# Nanobody mutations against a YgiT-type zinc finger protein

The target is a YgiT-type zinc finger protein from Bacillaceae, possibly a single domain of it: MDSCPKCQGMLRIGKTFYTFDGNNTEESPIVAFINMPMLCLNAECENYAGEDQSKPRYIVETVKNQVN

The starting binder is a nanobody, numbered sequentially along the chain: QVQLVESGGGLVQAGGSLRLSCAASGRTFSNYIMAWFRQAPGKEREFVAAVSGDGVRIYADSVKGRFTISRDNAKNTVFLQMNSLKPEDTAVYYCAALRRLGIVDSPEYYDYWGQGTQVTVSS

Folding the sequences together gives this model.
Amino acid sequence: MDSCPKCQGMLRIGKTFYTFDGNNTEESPIVAFINMPMLCLNAECENYAGEDQSKPRYIVETVKNQVN
Amino acid sequence: QVQLVESGGGLVQAGGSLRLSCAASGRTFSNYIMAWFRQAPGKEREFVAAVSGDGVRIYADSVKGRFTISRDNAKNTVFLQMNSLKPEDTAVYYCAALRRLGIVDSPEYYDYWGQGTQVTVSS
């Protein structure tokens, strides 16, 4: 999603982070994801992420993309 | 219980290369995600690279194309090949081990840490 569900403002990508998933087996090999937290930067919105985008007080959603 | 010991740090001219090694002791090395972090004076510990037990690798944007992480599970060793070094790569480099799942580029998720090895890149 690219719009805030409360104020309709365009969401911004916050500090990304990496995760691994799987368990190192043939059935579930390890895969890597970049995680993109989607932030509302409208200070008037109840979903406002706050001033420090690297430590948001609210994240609208986190989008995951596989990177391997 | 895992113990980690880094080696291979030193002083190098900008544009040069270094290879860091991390010797791990303990059981089931292949089950751990192994990573390198670095910390410059006055800064927080910063993610550099990680490798899963089966060889999936990820890198911080600032080092992609210049650094290569690798592991040798038979020797319980992790390596960081650092090419095209820049003065901003100057830091203490730490080897770290993460049990299975977690946020890979976040230092608070790592269970075991080495003592660090100093890398200094002069201009």

Every structure and every verdict on binding below is computed, and no experiment stands behind any of them.

1. G53H + V56G, two mutations in CDR2, seems to diminish predicted affinity, so the starting nanobody stays the working design. In that design, V56 of the binder rests against F20, I30 and N68 of the target, while G53 makes only light contact with N24. The model cannot place this candidate reliably, so its new contacts can't be read. One likely factor is that glycine at 56 has no side chain to cover F20 and I30, though the pair doesn't separate that from the effect of histidine.

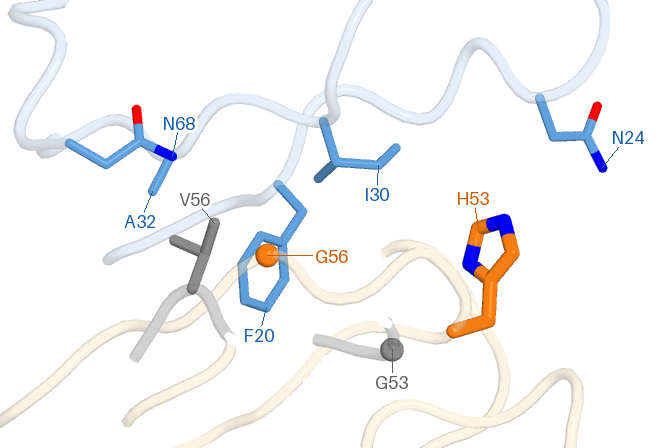
Close-up of G53H + V56G, with the old side chains gray, the new ones orange and target residues F20, N24, I30, A32 and N68 blue. These views use one predicted model apiece and draw its polar contacts as dashes; the text goes by what most predictions agree on, which may be fewer bonds.

2. The likely effect of I33L + S52P + G53L, one mutation in CDR1 and two in CDR2, is that predicted binding gets weaker. The working design is unchanged. Before the mutations, binder I33 sits against target F20, S52 touches F20 and I30, and G53 only grazes N24. Afterwards the pose is too uncertain to show what replaces these contacts. Leucine is about as greasy as isoleucine, so lost hydrophobicity at 33 is an unlikely cause, and the trial can't say which of the three matters.

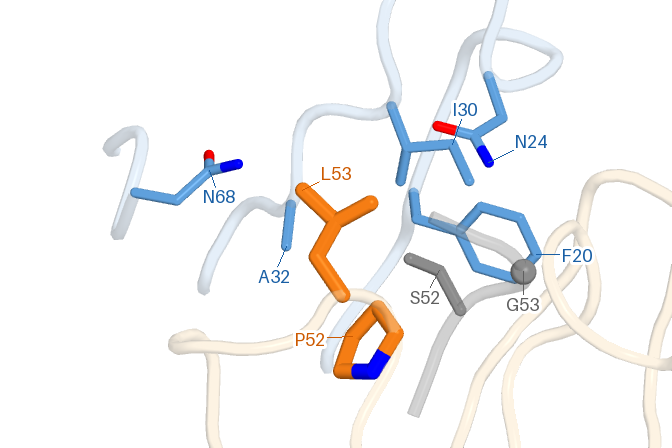
Close-up of S52P + G53L, with target residues F20, N24, I30, A32 and N68.

3. For the G102S + I103V variant, both mutations in CDR3, the predicted strength of binding persists at about the same level, and the working design is kept. S102 makes the same light contacts with target Y18, T19 and F20 that G102 made, and V103 still covers F17 as I103 did. This is plausibly because both swaps are modest: serine is small, and valine is a slightly shorter hydrophobic residue than isoleucine.

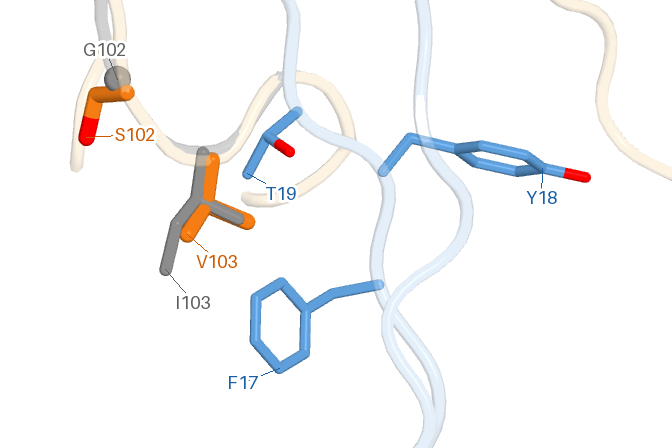
Close-up of G102S + I103V, with target residues F17, Y18 and T19.

4. I58V, a single mutation in CDR2, seems to enhance predicted affinity by a large margin, and this candidate becomes the working design. I58 touches target Y18, F20 and A32; V58 keeps the two aromatic residues and gives up A32. Around it, binder F47 now rests on Y18, while the backbone of Y59 and residue K64 each gain a hydrogen bond to Y18. V104 loses its contact with T19. The smaller side chain may let the neighboring residues settle closer to Y18.

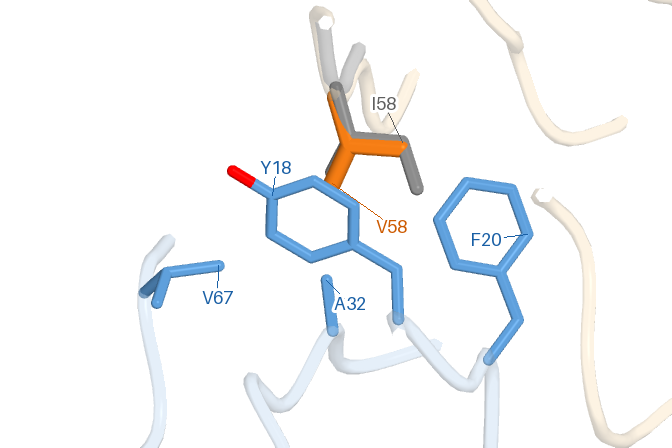
Close-up of I58V, with target residues Y18, F20, A32 and V67.

5. The likely effect of G53P + L101M + D105T, one mutation in CDR2 and two in CDR3, is that predicted binding gets stronger, and the trio is carried forward. P53 now touches target I30, where G53 had no lasting contact. M101 keeps F20 and I30 but drops the D21 and G22 contacts of L101. T105 retains everything D105 had: contact with F17 and Y18, and a side-chain hydrogen bond to the backbone of Y18. Binder D54 loses its own hydrogen bond to the backbone of I30. The added hydrophobic contact at 53 may help, but the gain belongs to the trio.

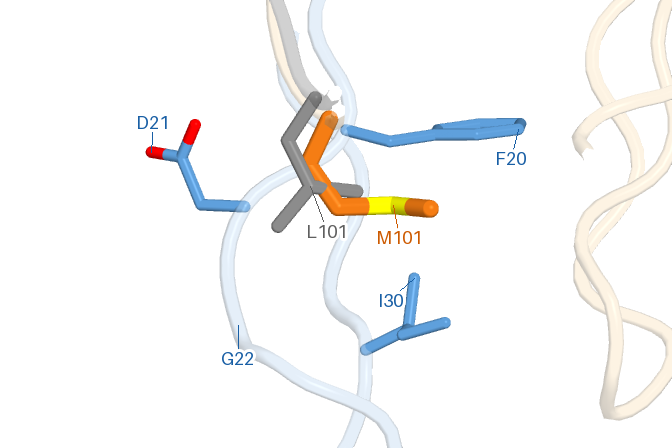
Close-up of L101M, with target residues F20, D21, G22 and I30.

6. For the N31D + S52T + M101N variant, with one mutation in each CDR, the predicted strength of binding shrinks severely. The working design stands. There, S52 and M101 both lie against target F20 and I30, and N31 has no lasting contact. The candidate has no dependable pose to compare. Asparagine is a polar replacement for methionine beside two hydrophobic residues, which probably suits the site poorly, but the loss can't be assigned to that mutation alone.

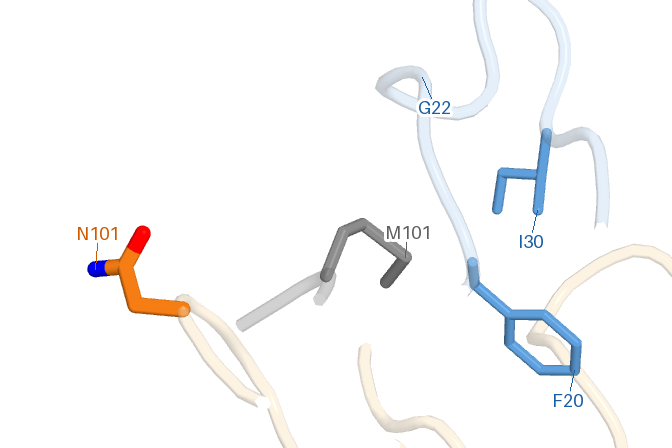
Close-up of M101N, laid onto the earlier design's pose, with target residues F20, G22 and I30.

7. S52D, alone in CDR2, seems to diminish predicted affinity drastically, and it is not carried forward. S52 is a small residue tucked against target F20 and I30. Aspartate is larger and negatively charged, an uncomfortable neighbor for two hydrophobic side chains, which may be why the model loses its confidence in the complex.

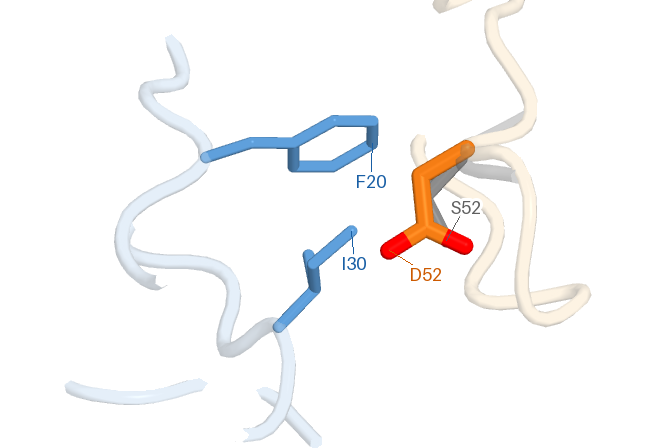
Close-up of S52D, laid onto the earlier design's pose, with target residues F20 and I30.

8. The likely effect of T105V, a single mutation in CDR3, is that predicted binding gets far weaker, so T105 stays. The threonine touches target F17 and Y18, and its side chain hydrogen-bonds to the backbone of Y18. Valine is nearly the same size but has no polar group to make that bond. The lost bond is the probable reason, since aspartate and threonine, which can both make it, each appear here in a confidently modelled interface.

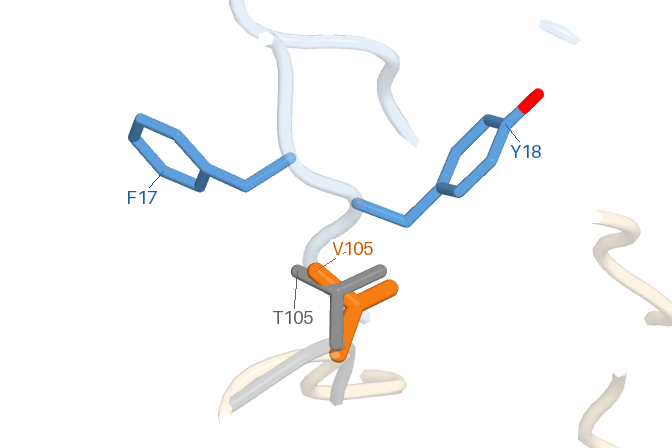
Close-up of T105V, laid onto the earlier design's pose, with target residues F17 and Y18.

9. For the G102F variant, in CDR3, the predicted strength of binding persists, roughly level with the working design, which therefore keeps its glycine. The backbone hydrogen bond between binder residue 102 and target F20 is present before and after. Nearby, M101 gains contact with D21, while A50 loses its contact with F20. Position 102 seems to contribute mainly through its backbone, which the bulky aromatic side chain leaves engaged.

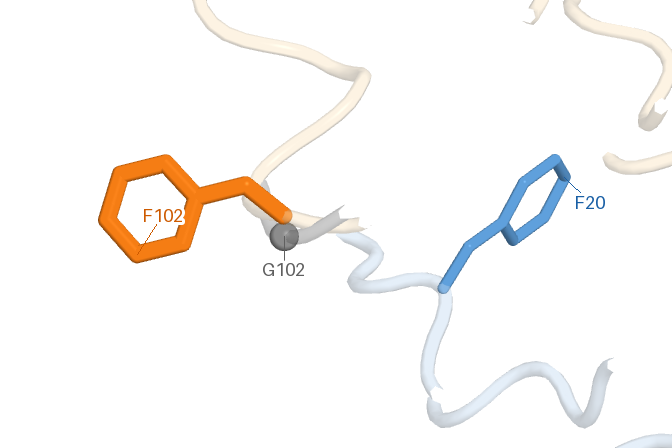
Close-up of G102F, with target residue F20.

10. P53I, in CDR2, seems to diminish predicted affinity by a wide margin, and the working design retains P53. The proline rests against target I30. Isoleucine is also hydrophobic, so one might expect it to serve equally well there, yet the model can't settle on a pose. The contacts don't explain why; they suggest only that a greasy side chain is not enough at this position.

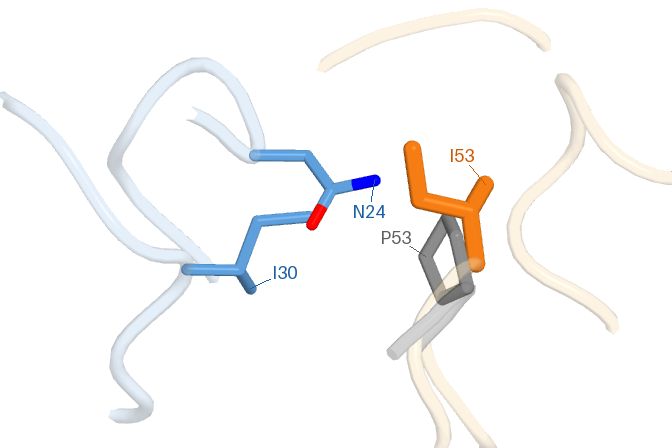
Close-up of P53I, with target residues N24 and I30.

11. The likely effect of I33F + D54Y + I103L, one mutation in each CDR, is that predicted binding gets much weaker, and none of the three is kept. In the working design, I33 covers target F20, D54 touches N24 and I30, and I103 reaches F17 and T19. The candidate's own contacts are too uncertain to read. Phenylalanine and tyrosine are both bulkier than the residues they replace, so crowding is possible, but nothing here separates the three.

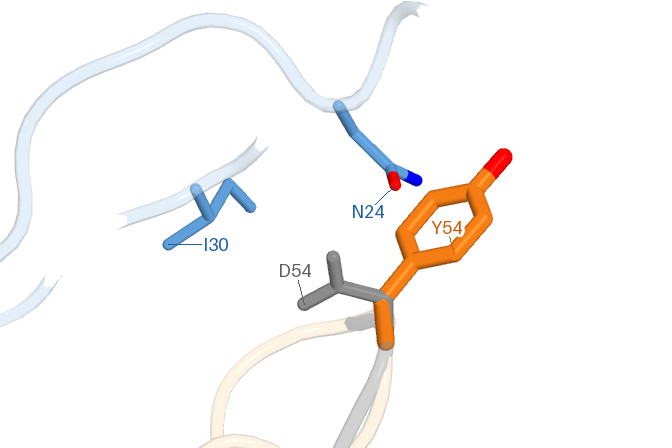
Close-up of D54Y, laid onto the earlier design's pose, with target residues N24 and I30.

12. For the G102Q variant, in CDR3, the predicted strength of binding shrinks dramatically, and G102 remains. The glycine's contribution is the backbone hydrogen bond with target F20, and with glutamine the model no longer gives a trustworthy interface in which to look for it. Size alone can't be the reason, because the larger phenylalanine is tolerated at the same position. The contacts leave this result unexplained.

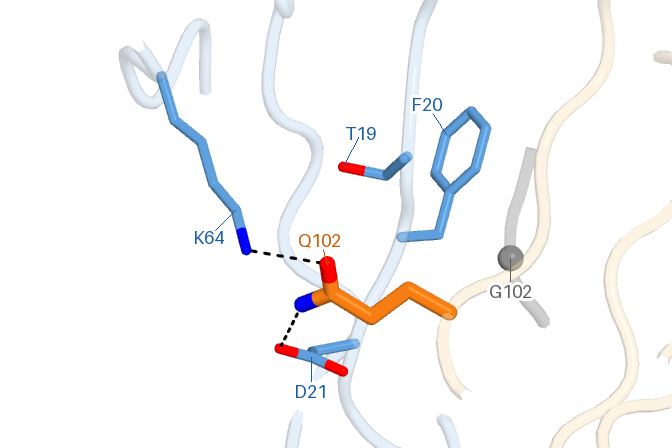
Close-up of G102Q, with target residues T19, F20, D21 and K64.

13. S52N, in CDR2, seems to diminish predicted affinity heavily, and the serine is retained. Asparagine carries no charge, so the charge on aspartate can't be the whole story at this position. Both replacements are larger than serine and polar, and either would have to fit where S52 touches target F20 and I30. A shortage of room for a bigger polar group is a reasonable inference, although the pose is too unsure to confirm it.

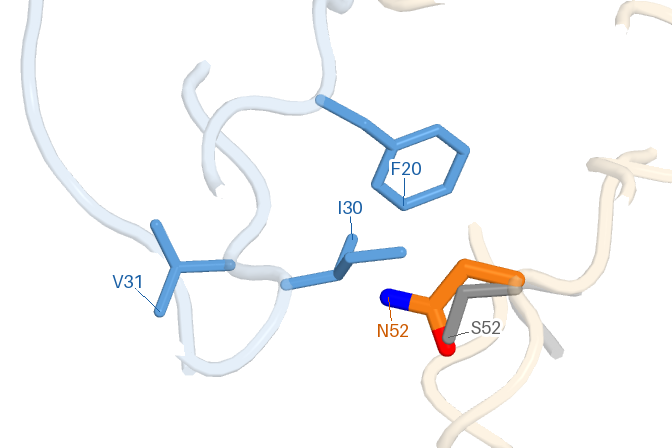
Close-up of S52N, with target residues F20, I30 and V31.

14. The likely effect of Y59F + V104A, the first in CDR2 and the second in CDR3, is that predicted binding gets far weaker, leaving the working design as it was. F59 keeps the hydrogen bond to target Y18, as expected for a bond made by the backbone. A104 keeps its backbone hydrogen bond with Y18 and its contact with F20, but no longer covers the Y18 side. D54 also loses N24. Alanine's smaller side chain probably accounts for the missing Y18 contact, though the pair leaves the overall loss unassigned.

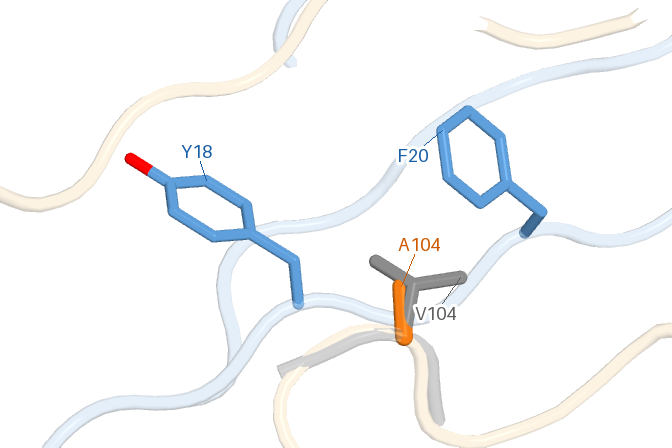
Close-up of V104A, with target residues Y18 and F20.

15. For the D54S + L98K variant, one mutation in CDR2 and one in CDR3, the predicted strength of binding grows, and this candidate becomes the working design. D54 lies against target N24 and I30; S54 touches both only lightly. Position 98 has no lasting contact with the target as either leucine or lysine. The contacts therefore don't account for the gain, and the two mutations can't be credited separately.

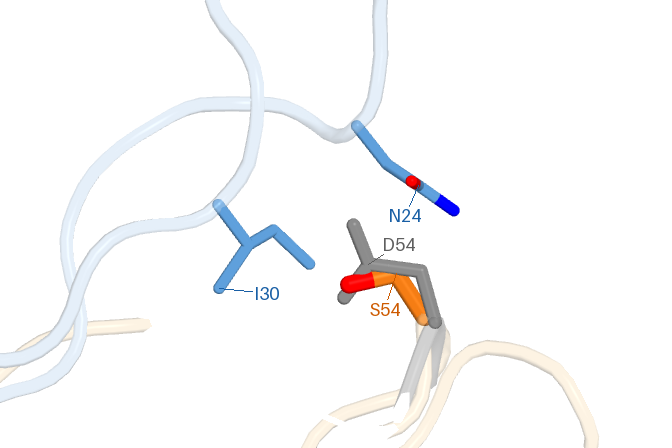
Close-up of D54S, with target residues N24 and I30.

16. I33N + V56E + V58I, one mutation in CDR1 and two in CDR2, seems to diminish predicted affinity very strongly, so the working design is unchanged. There, I33 covers target F20, V56 touches I30 and N68, and V58 sits on Y18 and F20. The candidate's interface can't be modelled with confidence. Asparagine and charged glutamate are poor matches for hydrophobic neighbors, which may contribute, but the three mutations are not separated.

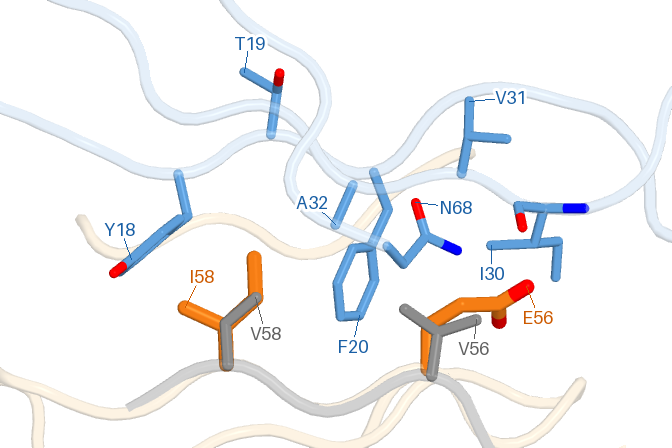
Close-up of V56E + V58I, laid onto the earlier design's pose, with target residues Y18, T19, F20, I30, V31, A32 and N68.

The best design overall is the candidate from trial 15, which carries G53P, D54S, I58V, L98K, L101M and D105T relative to the start. It is predicted to bind far better than the starting nanobody, with moderate confidence in its modelled interface: QVQLVESGGGLVQAGGSLRLSCAASGRTFSNYIMAWFRQAPGKEREFVAAVSPSGVRVYADSVKGRFTISRDNAKNTVFLQMNSLKPEDTAVYYCAAKRRMGIVTSPEYYDYWGQGTQVTVSS

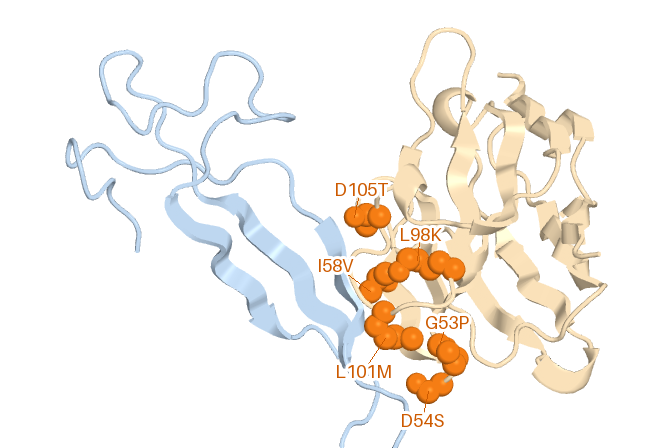
The whole final complex, with the target pale blue, the binder pale orange and the side chains that differ from the start shown as orange spheres.

What the predictions favor against this target is a mostly hydrophobic surface laid over F17, Y18, F20 and I30, with hydrogen bonds to the strand at Y18 and F20. The clearest lessons come from single mutations. Position 58 wants valine rather than isoleucine. Position 52 wants a small serine; aspartate and asparagine each fail there, and threonine and proline appear only in losing combinations. Position 105 wants a side chain that can hydrogen-bond to the backbone of Y18, as aspartate and threonine do and valine cannot. Position 53 favors proline over isoleucine, though proline arrived alongside two other mutations.

Position 102 works through its backbone. Phenylalanine is tolerated there, as is serine when paired with I103V, but glutamine is not, so a new side chain at this position is hard to predict.

Elsewhere the evidence is looser. Isoleucine at 33 and valine at 56 and 104 supply hydrophobic cover, and every replacement tried at these positions sits in a losing combination. Methionine at 101 and isoleucine at 103 do similar work; leucine also makes contact at 101, and valine seems acceptable at 103. The things to avoid are charge or extra polar bulk against F20 and I30, and the loss of the hydrogen bond from 105. A good hydrophobic match on paper is no guarantee either, as P53I shows.